# Fitting a minibinder to a PepSY-like protein

The surface this binder covers consists largely of beta strands and their connecting loops, where many acidic side chains lie alongside nonpolar and basic ones, and it extends onto a helix near the N terminus. It belongs to a putative beta-lactamase-inhibitor-like, PepSY-like domain-containing protein from Bacteroidota. The binder has 73 residues and two helices.

Target sequence: MKKIMLVLACVMMTIGIQAKDVVTKVTVEELPEKAQKFIKEHFQAVQVKSVMQETDEDGVIEYTVRLKDKTEIEFDMVGAWNSVLVKKSAMPRFIVPVKVQNAIDKEFANKIIKKVENDGYSFDFDFSDGTEAEINAQGDVTELEIK

Starting binder: QLLLLHPHFSPRRRIRIYYRRLRRRYRRNGGGDEEDERLLAELEAILRRYRARRRRAWRELAGDDDADDDDDD

Structure prediction before any mutation:
Amino acid sequence: MKKIMLVLACVMMTIGIQAKDVVTKVTVEELPEKAQKFIKEHFQAVQVKSVMQETDEDGVIEYTVRLKDKTEIEFDMVGAWNSVLVKKSAMPRFIVPVKVQNAIDKEFANKIIKKVENDGYSFDFDFSDGTEAEINAQGDVTELEIK
Amino acid sequence: QLLLLHPHFSPRRRIRIYYRRLRRRYRRNGGGDEEDERLLAELEAILRRYRARRRRAWRELAGDDDADDDDDD
């Protein structure tokens, strides 16, 4: 019951907000320092192509960074990463906790990571072969779909 | 945990997380739940509109030199 009401509230907010969101192009220097540090630490060999900022009417900000190798990185308003999608380059090893990386090395050694999403509690991996996995911060695989 | 307790999550991110969790529940239950199918379709439509809006904004703000990004699968 409460879970359904939360989803409905989120849907209603999205319907009302989509027409009012403001999207602008910003510079790398306008990113939160945490996001700038993340890019420097994990994507230092790849130049930033452009940065897009989306601001809703409540002032909630989301940033999207595209790199010249077609990598796409999403950050929240405090600079914490939400999503990394790679196209041509390998997914950086150290964007997730060491226990999660160990689980990837152990359980998914022969698979290529295309996307990682961070929901604040766990990490969702999309692999190039269509496999999907959810791994919590302790390195436990909590969801798995193999193709 | 309750995603509404994360005030810096964008509506798009909240919808994406809810969609993923509902889809997993639906698949674990073997599919066929019409209420879940209907809600999944609604969430997919919302996410599709976000993706279309973001593609349009990216094209307008970055120009036609981003044509290579349209090769995304």
């Amino acid at each position: 019951m409460k879970k359904i009401m939360l989803v409905l509230a989120c849907v209603m907010m999205t319907i009302g907000i989509q027409a009012k969101d403001v999207v602008t192009k910003v510079t790398v220097e306008e990113l939160p320092e945490k996001a700038q540090k993340f890019i420097k630490e994990h994507f230092q060999a790849v130049q930033v192509k452009s940065v897009m900022q989306e601001t809703d009417e409540d002032g909630v900000i989301e940033y999207t960074v595209r790199l010249k190798d077609k990598t796409e990185i999403e950050f929240d308003m405090v600079g914490a990463w939400n999503s990394v999608l790679v196209k041509k380059s390998a997914m950086p090893r150290f964007i997730v906790p060491v226990k999660v990386q160990n689980a990837i090395d152990k359980e998914f050694a022969n698979k290529i990571i295309k996307k990682v999403e961070n929901d604040g509690y766990s990490f969702d991996f999309d692999f190039s072969d269509g496999t999907e996995a959810e791994i919590n911060a302790q390195g436990d695989v909590t969801e798995l779909e193999i193709k | 945990q309750l995603l509404l307790l994360h005030p810096h999550f964008s509506p798009r991110r909240r919808i994406r997380i809810y969609y993923r969790r509902l889809r997993r529940r639906y698949r674990r239950n073997g599919g066929g739940d019409e209420e879940d199918e209907r809600l999944l379709a609604e969430l997919e439509a919302i996410l599709r509109r976000y993706r279309a809006r973001r593609r349009r904004a990216w094209r307008e703000l970055a120009g036609d030199d981003d044509a290579d990004d349209d090769d995304d699968d």

All structures here are models of the binder with its target, and all outcomes are predictions drawn from them, not measurements. Each round mutates the baseline, the best binder so far, and is judged against it. Only advantageous rounds are carried forward.

## Round 1: L4->F and R53->H

Binder L4 has no steady target contact, while R53, in helix 2, touches target Q18 and forms salt bridges with D21 and E54. What happens when both change?

Prediction: The pair is predicted to be tolerated. H53 gives up the bridges and rests against target V23, suggesting that those bridges are dispensable or their loss is offset.

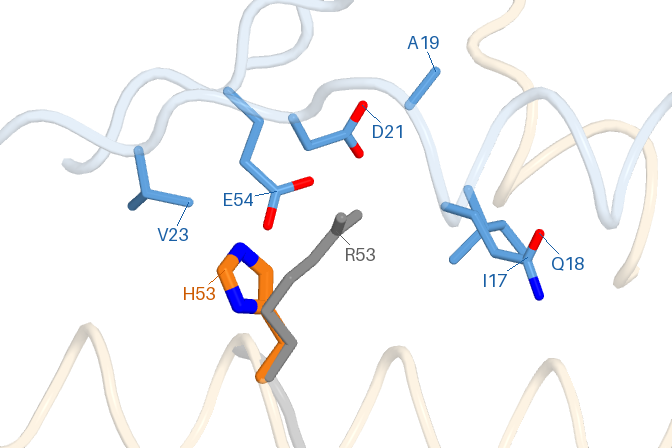
R53->H near target Q18, D21, V23 and E54, with the old side chain gray, the new one orange and target residues blue. Dashes in these pictures mark polar contacts in a single prediction; the text follows the consensus of the predictions, so the two can differ.

## Round 2: A62->F

A62, in binder helix 2, makes no lasting contact. How does a large aromatic side chain fare here?

Prediction: This mutation is predicted to be advantageous and enters the baseline. F62 lies against target K25 and S50, and binder H8 gains contact with target V78. The ring probably covers surface that alanine cannot reach.

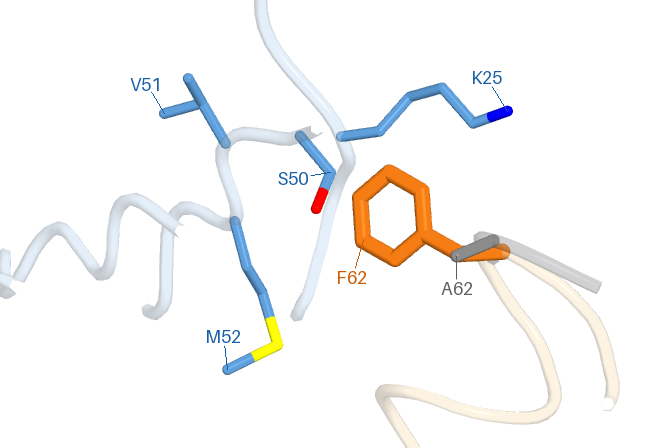
A62->F beside target K25, S50, V51 and M52.

## Round 3: D36->Q

Binder D36, in helix 2, has no steady partner on the target. Does removing its charge matter?

Prediction: Glutamine is predicted to be tolerated. It finds no partner either, which likely explains the lack of change.

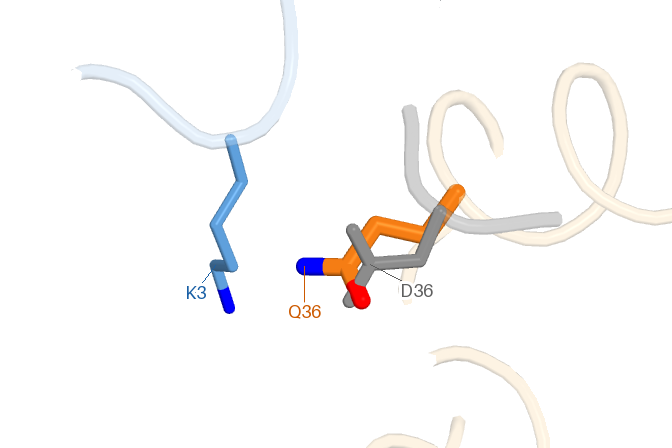
D36->Q with target K3.

## Round 4: D72->A

D72 sits in the binder's acidic tail without consistently touching the target. What does alanine do?

Prediction: The exchange is predicted to be neutral. A72 stays unengaged, and a new salt bridge from binder D65 to target K49 brings no evident benefit.

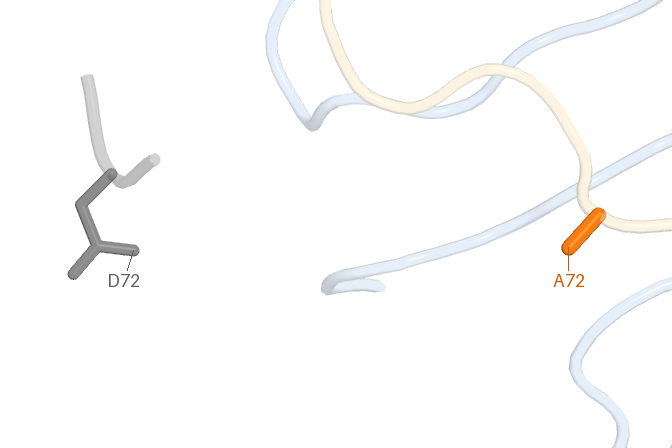
D72->A, with the old binder laid onto the new pose.

## Round 5: R20->E and D73->E

R20, in binder helix 1, forms a salt bridge with target D124; the binder's terminal D73 has no steady contact. What follows if both become glutamate?

Prediction: Together they are predicted to be damaging. E20 loses the bridge and puts negative charge near target E132, while E73 remains unengaged. Charge reversal at 20 is the likelier cause, although this round cannot separate the two.

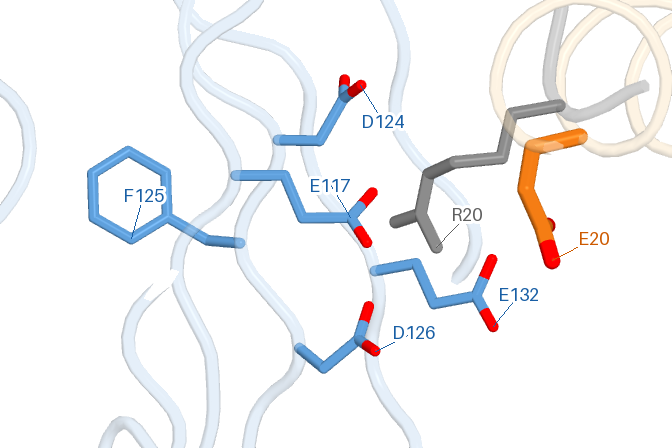
R20->E among target E117, D124, D126 and E132.

## Round 6: L39->E

L39, in binder helix 2, leans on target L6 and V7. How does an acid compare?

Prediction: It is predicted to be tolerated. The binder shifts, and E39 meets target M5, so the original nonpolar contact seems to contribute little.

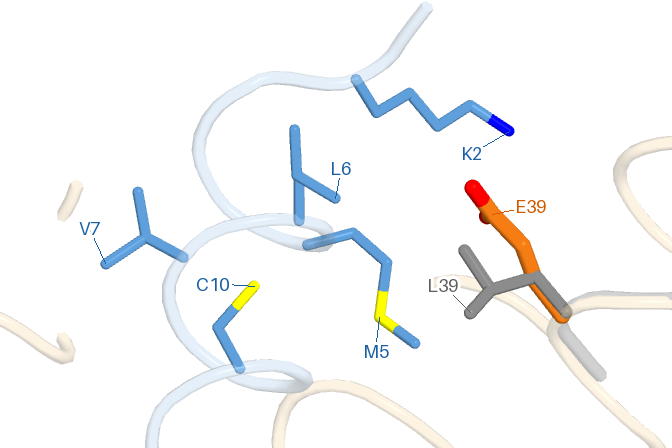
L39->E near target M5, L6 and V7.

## Round 7: I46->V

I46, in binder helix 2, contacts target I17. What is the effect of trimming one carbon?

Prediction: Little change is predicted. V46 only grazes target T14, which suggests that close packing here is unnecessary.

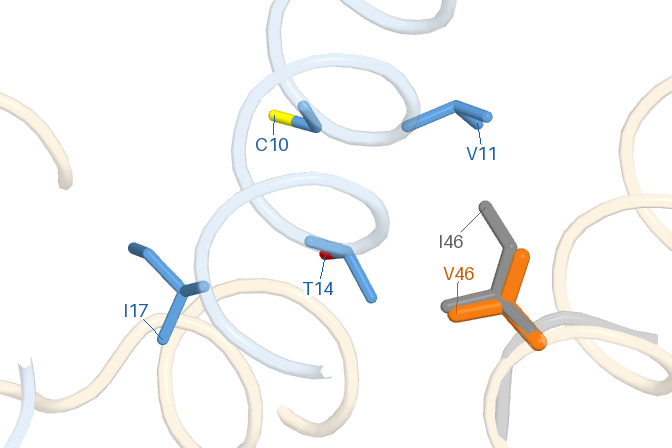
I46->V with target V11, T14 and I17.

## Round 8: R24->E

R24, in binder helix 1, pairs with target D124 and E132 and touches E143. What does reversing its charge do?

Prediction: The reversal is predicted to be tolerated. E24 still touches target E143, but its charge now lies close to that acid, D124 and E134. Binder R27 switches its salt bridge from target E145 to E132, perhaps compensating, though the contacts do not fully explain the result.

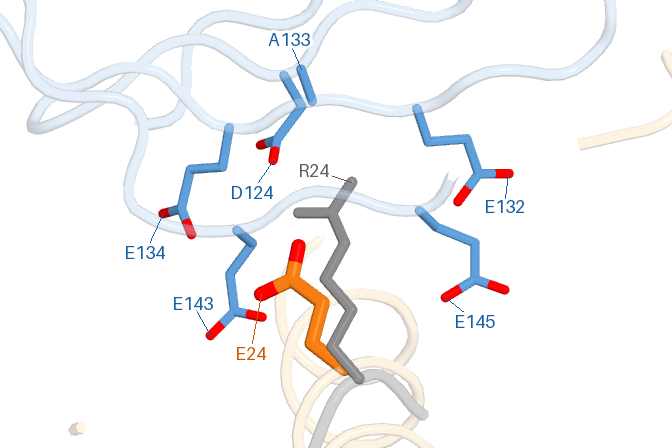
R24->E among target D124, E132, E134 and E143.

## Round 9: W58->I

W58, in binder helix 2, lies across target M52, T64 and R66. How does a smaller nonpolar residue perform?

Prediction: Isoleucine is predicted to be damaging. Of the three contacts it keeps only R66. Binder R54 also rearranges, leaving target E54 and T64 for M52 and E72. The broad indole ring probably spans these strands as a short, branched side chain cannot.

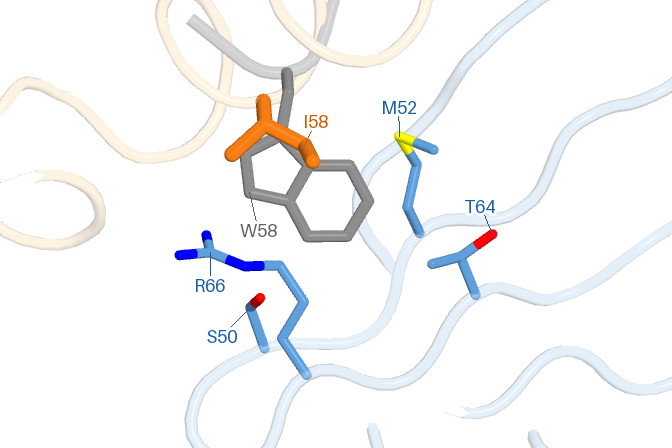
W58->I against target S50, M52, T64 and R66.

## Round 10: R13->H

R13, in binder helix 1, hydrogen bonds to target N82 and the backbone of N118. What comes of placing histidine there?

Prediction: The mutation is predicted to be advantageous, and the baseline takes it up. H13 keeps the backbone bond and still touches target N82, though without a hydrogen bond to it. Binder F9 gains contact with target N82 and G120, and binder R54 with target M52. A ring may let the neighbors settle better than a long, flexible arginine does.

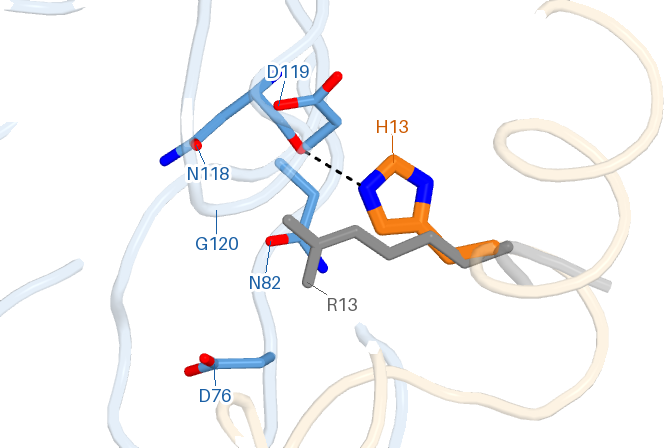
R13->H near target N82, N118 and G120.

## Round 11: S10->G

S10, in the loop before binder helix 1, hydrogen bonds to target E62. What if its side chain is removed?

Prediction: Glycine is predicted to be tolerated. Its backbone makes a hydrogen bond to target E62, apparently leaving the serine hydroxyl optional.

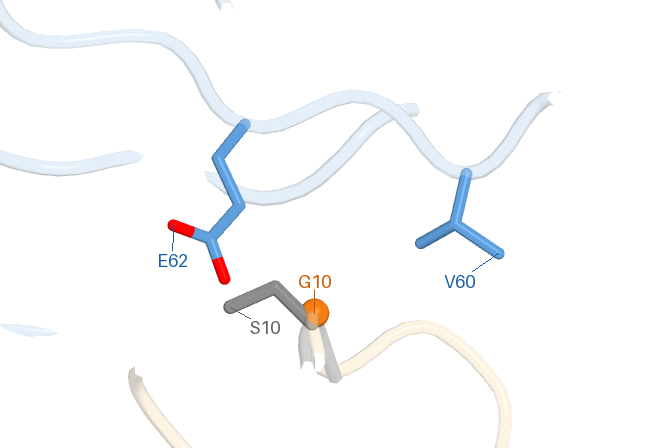
S10->G beside target V60 and E62.

## Round 12: D33->S and I46->L

In the current baseline, neither loop residue D33 nor helix 2 residue I46 steadily contacts the target. Does changing both make a difference?

Prediction: The combination is predicted to be neutral. Neither replacement engages the target, consistent with both positions being peripheral.

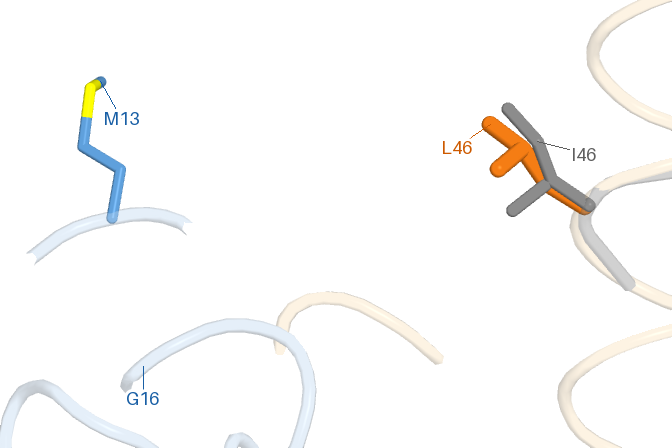
I46->L with target M13 and G16.

## Round 13: H13->Y

Binder H13 rests on target N82 and bonds to the backbone of N118. How does a larger ring compare?

Prediction: Tyrosine is predicted to be tolerated, with no gain over histidine. Y13 hydrogen bonds to the backbones of both target residues, but binder R16 and R54 each lose a salt bridge, and binder F9 leaves target G120. Gains and losses may cancel.

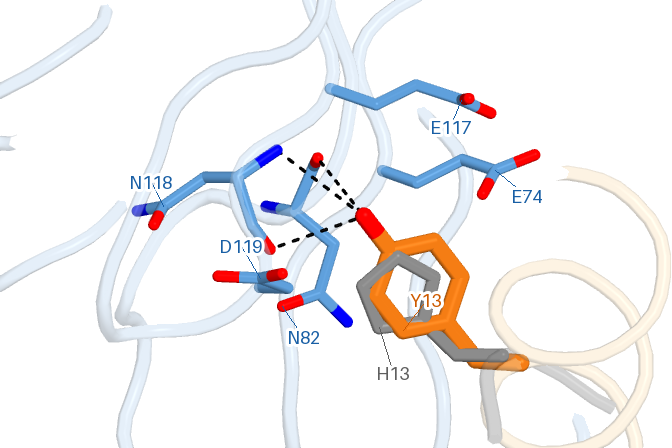
H13->Y near target E74, N82 and N118.

## Round 14: Y18->F and D65->N

Y18, in binder helix 1, brushes target L6, and D65, in the binder's tail, just reaches target K49. What does losing a hydroxyl and a charge do?

Prediction: These mutations are predicted to be tolerated together. F18 has no steady contact and N65 still skims target K49, so little seems to depend on either group.

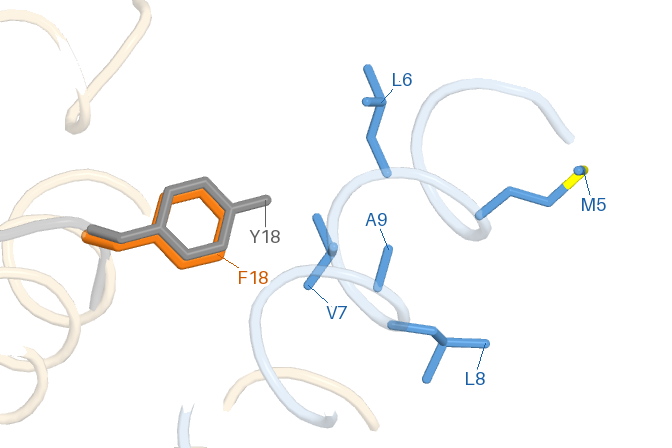
Y18->F alongside target L6, V7 and L8.

## Round 15: R12->K

R12, in binder helix 1, bridges target E62 and E74. What happens with lysine, which has the same charge?

Prediction: The swap is predicted to be damaging. K12 holds only target E62, and binder R54 leaves target E54 and T64, pairing with E72 but approaching the positive R66. Arginine's wide guanidinium group probably serves two acids better than a single amine can.

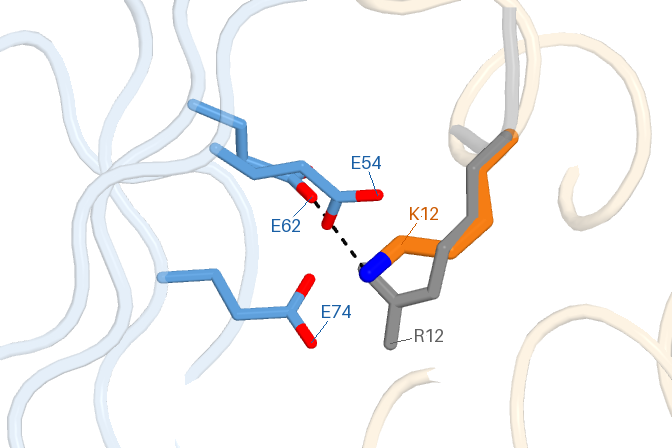
R12->K with target E54, E62 and E74.

## Round 16: D73->E

The binder's terminal D73 has only a glancing contact with target K115. What does lengthening it do on its own?

Prediction: Alone, it is predicted to be tolerated, and the contact stays marginal. Although the baseline has since changed, this points to R20->E as the source of the damage in round 5.

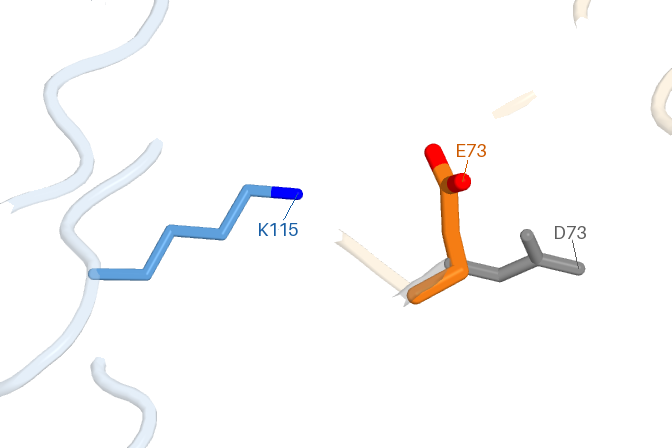
D73->E near target K115.

## Round 17: I17->L

I17, in binder helix 1, sits against target D119. How does its isomer fare?

Prediction: Leucine is predicted to be damaging, although it still touches target D119. Binder F9 loses target G120, but that also happens in round 13 without a net cost. Branching may matter here; the contacts give no clear explanation.

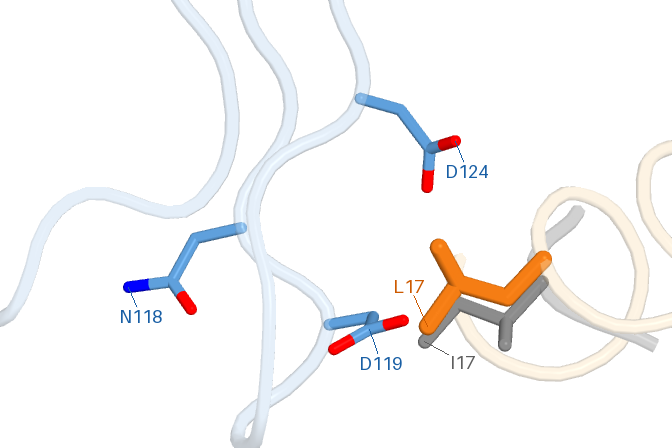
I17->L beside target N118, D119 and D124.

## Round 18: R24->W and D70->P

Binder R24 bridges target D124 and E132 and touches E143, while D70, in the binder's tail, grazes target K87. What do tryptophan and proline bring?

Prediction: The pair is predicted to be advantageous, and both join the baseline. W24 hydrogen bonds to target D124 and spreads over E132, A133, E143, L144 and E145, whereas P70 still hardly meets target K87. Among other adjustments, binder L2 reaches target Y121. The indole's broad packing is a plausible cause, but neither mutation is tested alone.

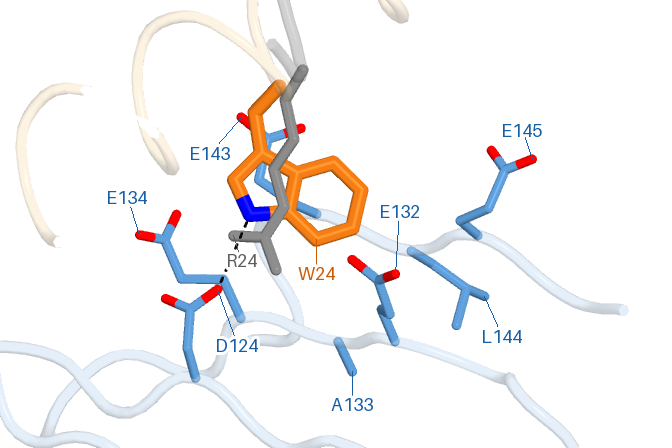
R24->W among target D124, E132, A133, E143, L144 and E145.

## Round 19: S10->K

Binder S10 touches target E62 and hydrogen bonds to it. What does a positive side chain do beside that acid?

Prediction: Lysine is predicted to be severely damaging. K10 forms a salt bridge with target D21 and presses against E54, I61 and E62. The binder shifts, and its L2, F9 and R16 lose packing against target Y121, N82 and E117, respectively. Since serine and glycine both suit this position, lysine is probably too large.

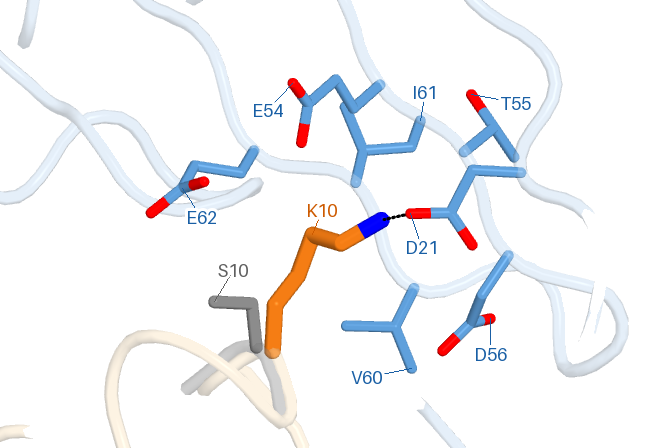
S10->K near target D21, E54, I61 and E62.

## The resulting design

The best design emerges from round 18 and carries R13->H, R24->W, A62->F and D70->P. It is predicted to be far better than the starting binder, and its interface is modeled with confidence.

Final binder: QLLLLHPHFSPRHRIRIYYRRLRWRYRRNGGGDEEDERLLAELEAILRRYRARRRRAWRELFGDDDADDPDDD

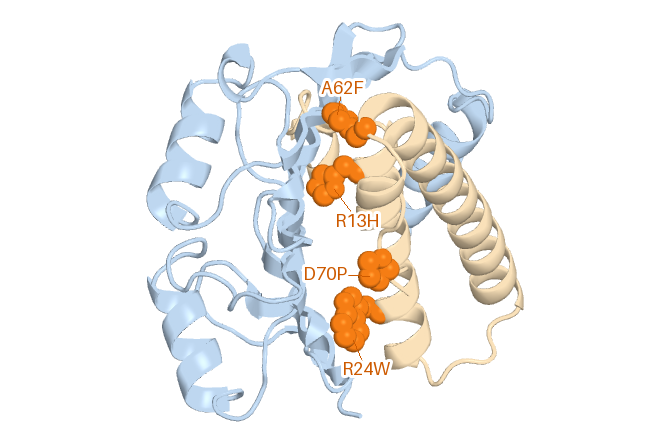
The whole final complex, with the target pale blue, the binder pale orange and side chains that differ from the start as orange spheres.

## What this target wants from a binder

Along binder helix 1, the predictions favor arginine at 12, spanning target E62 and E74, and probably at 20, facing target E117 and D124. Shape matters alongside charge: they prefer isoleucine at 17 and a ring at 13, either histidine or tyrosine, that bonds to the target's N118 backbone. Binder position 24 needs no positive charge despite its acidic surroundings, and tryptophan is favored there, at least together with proline at 70.

On helix 2, the models favor aromatic side chains over the strands around target S50 and M52, with tryptophan at binder position 58 and phenylalanine at 62. Binder R16 and R54 also form salt bridges in the final model, but neither is tested by mutation. Binder positions 18, 36, 39, 46, 72 and 73 appear permissive for the replacements tried.

The predictions argue against lysine at 12, leucine at 17, an acid at 20 and shrinking 58 to isoleucine. Above all, they favor keeping position 10 small, even where a longer side chain could gain a salt bridge.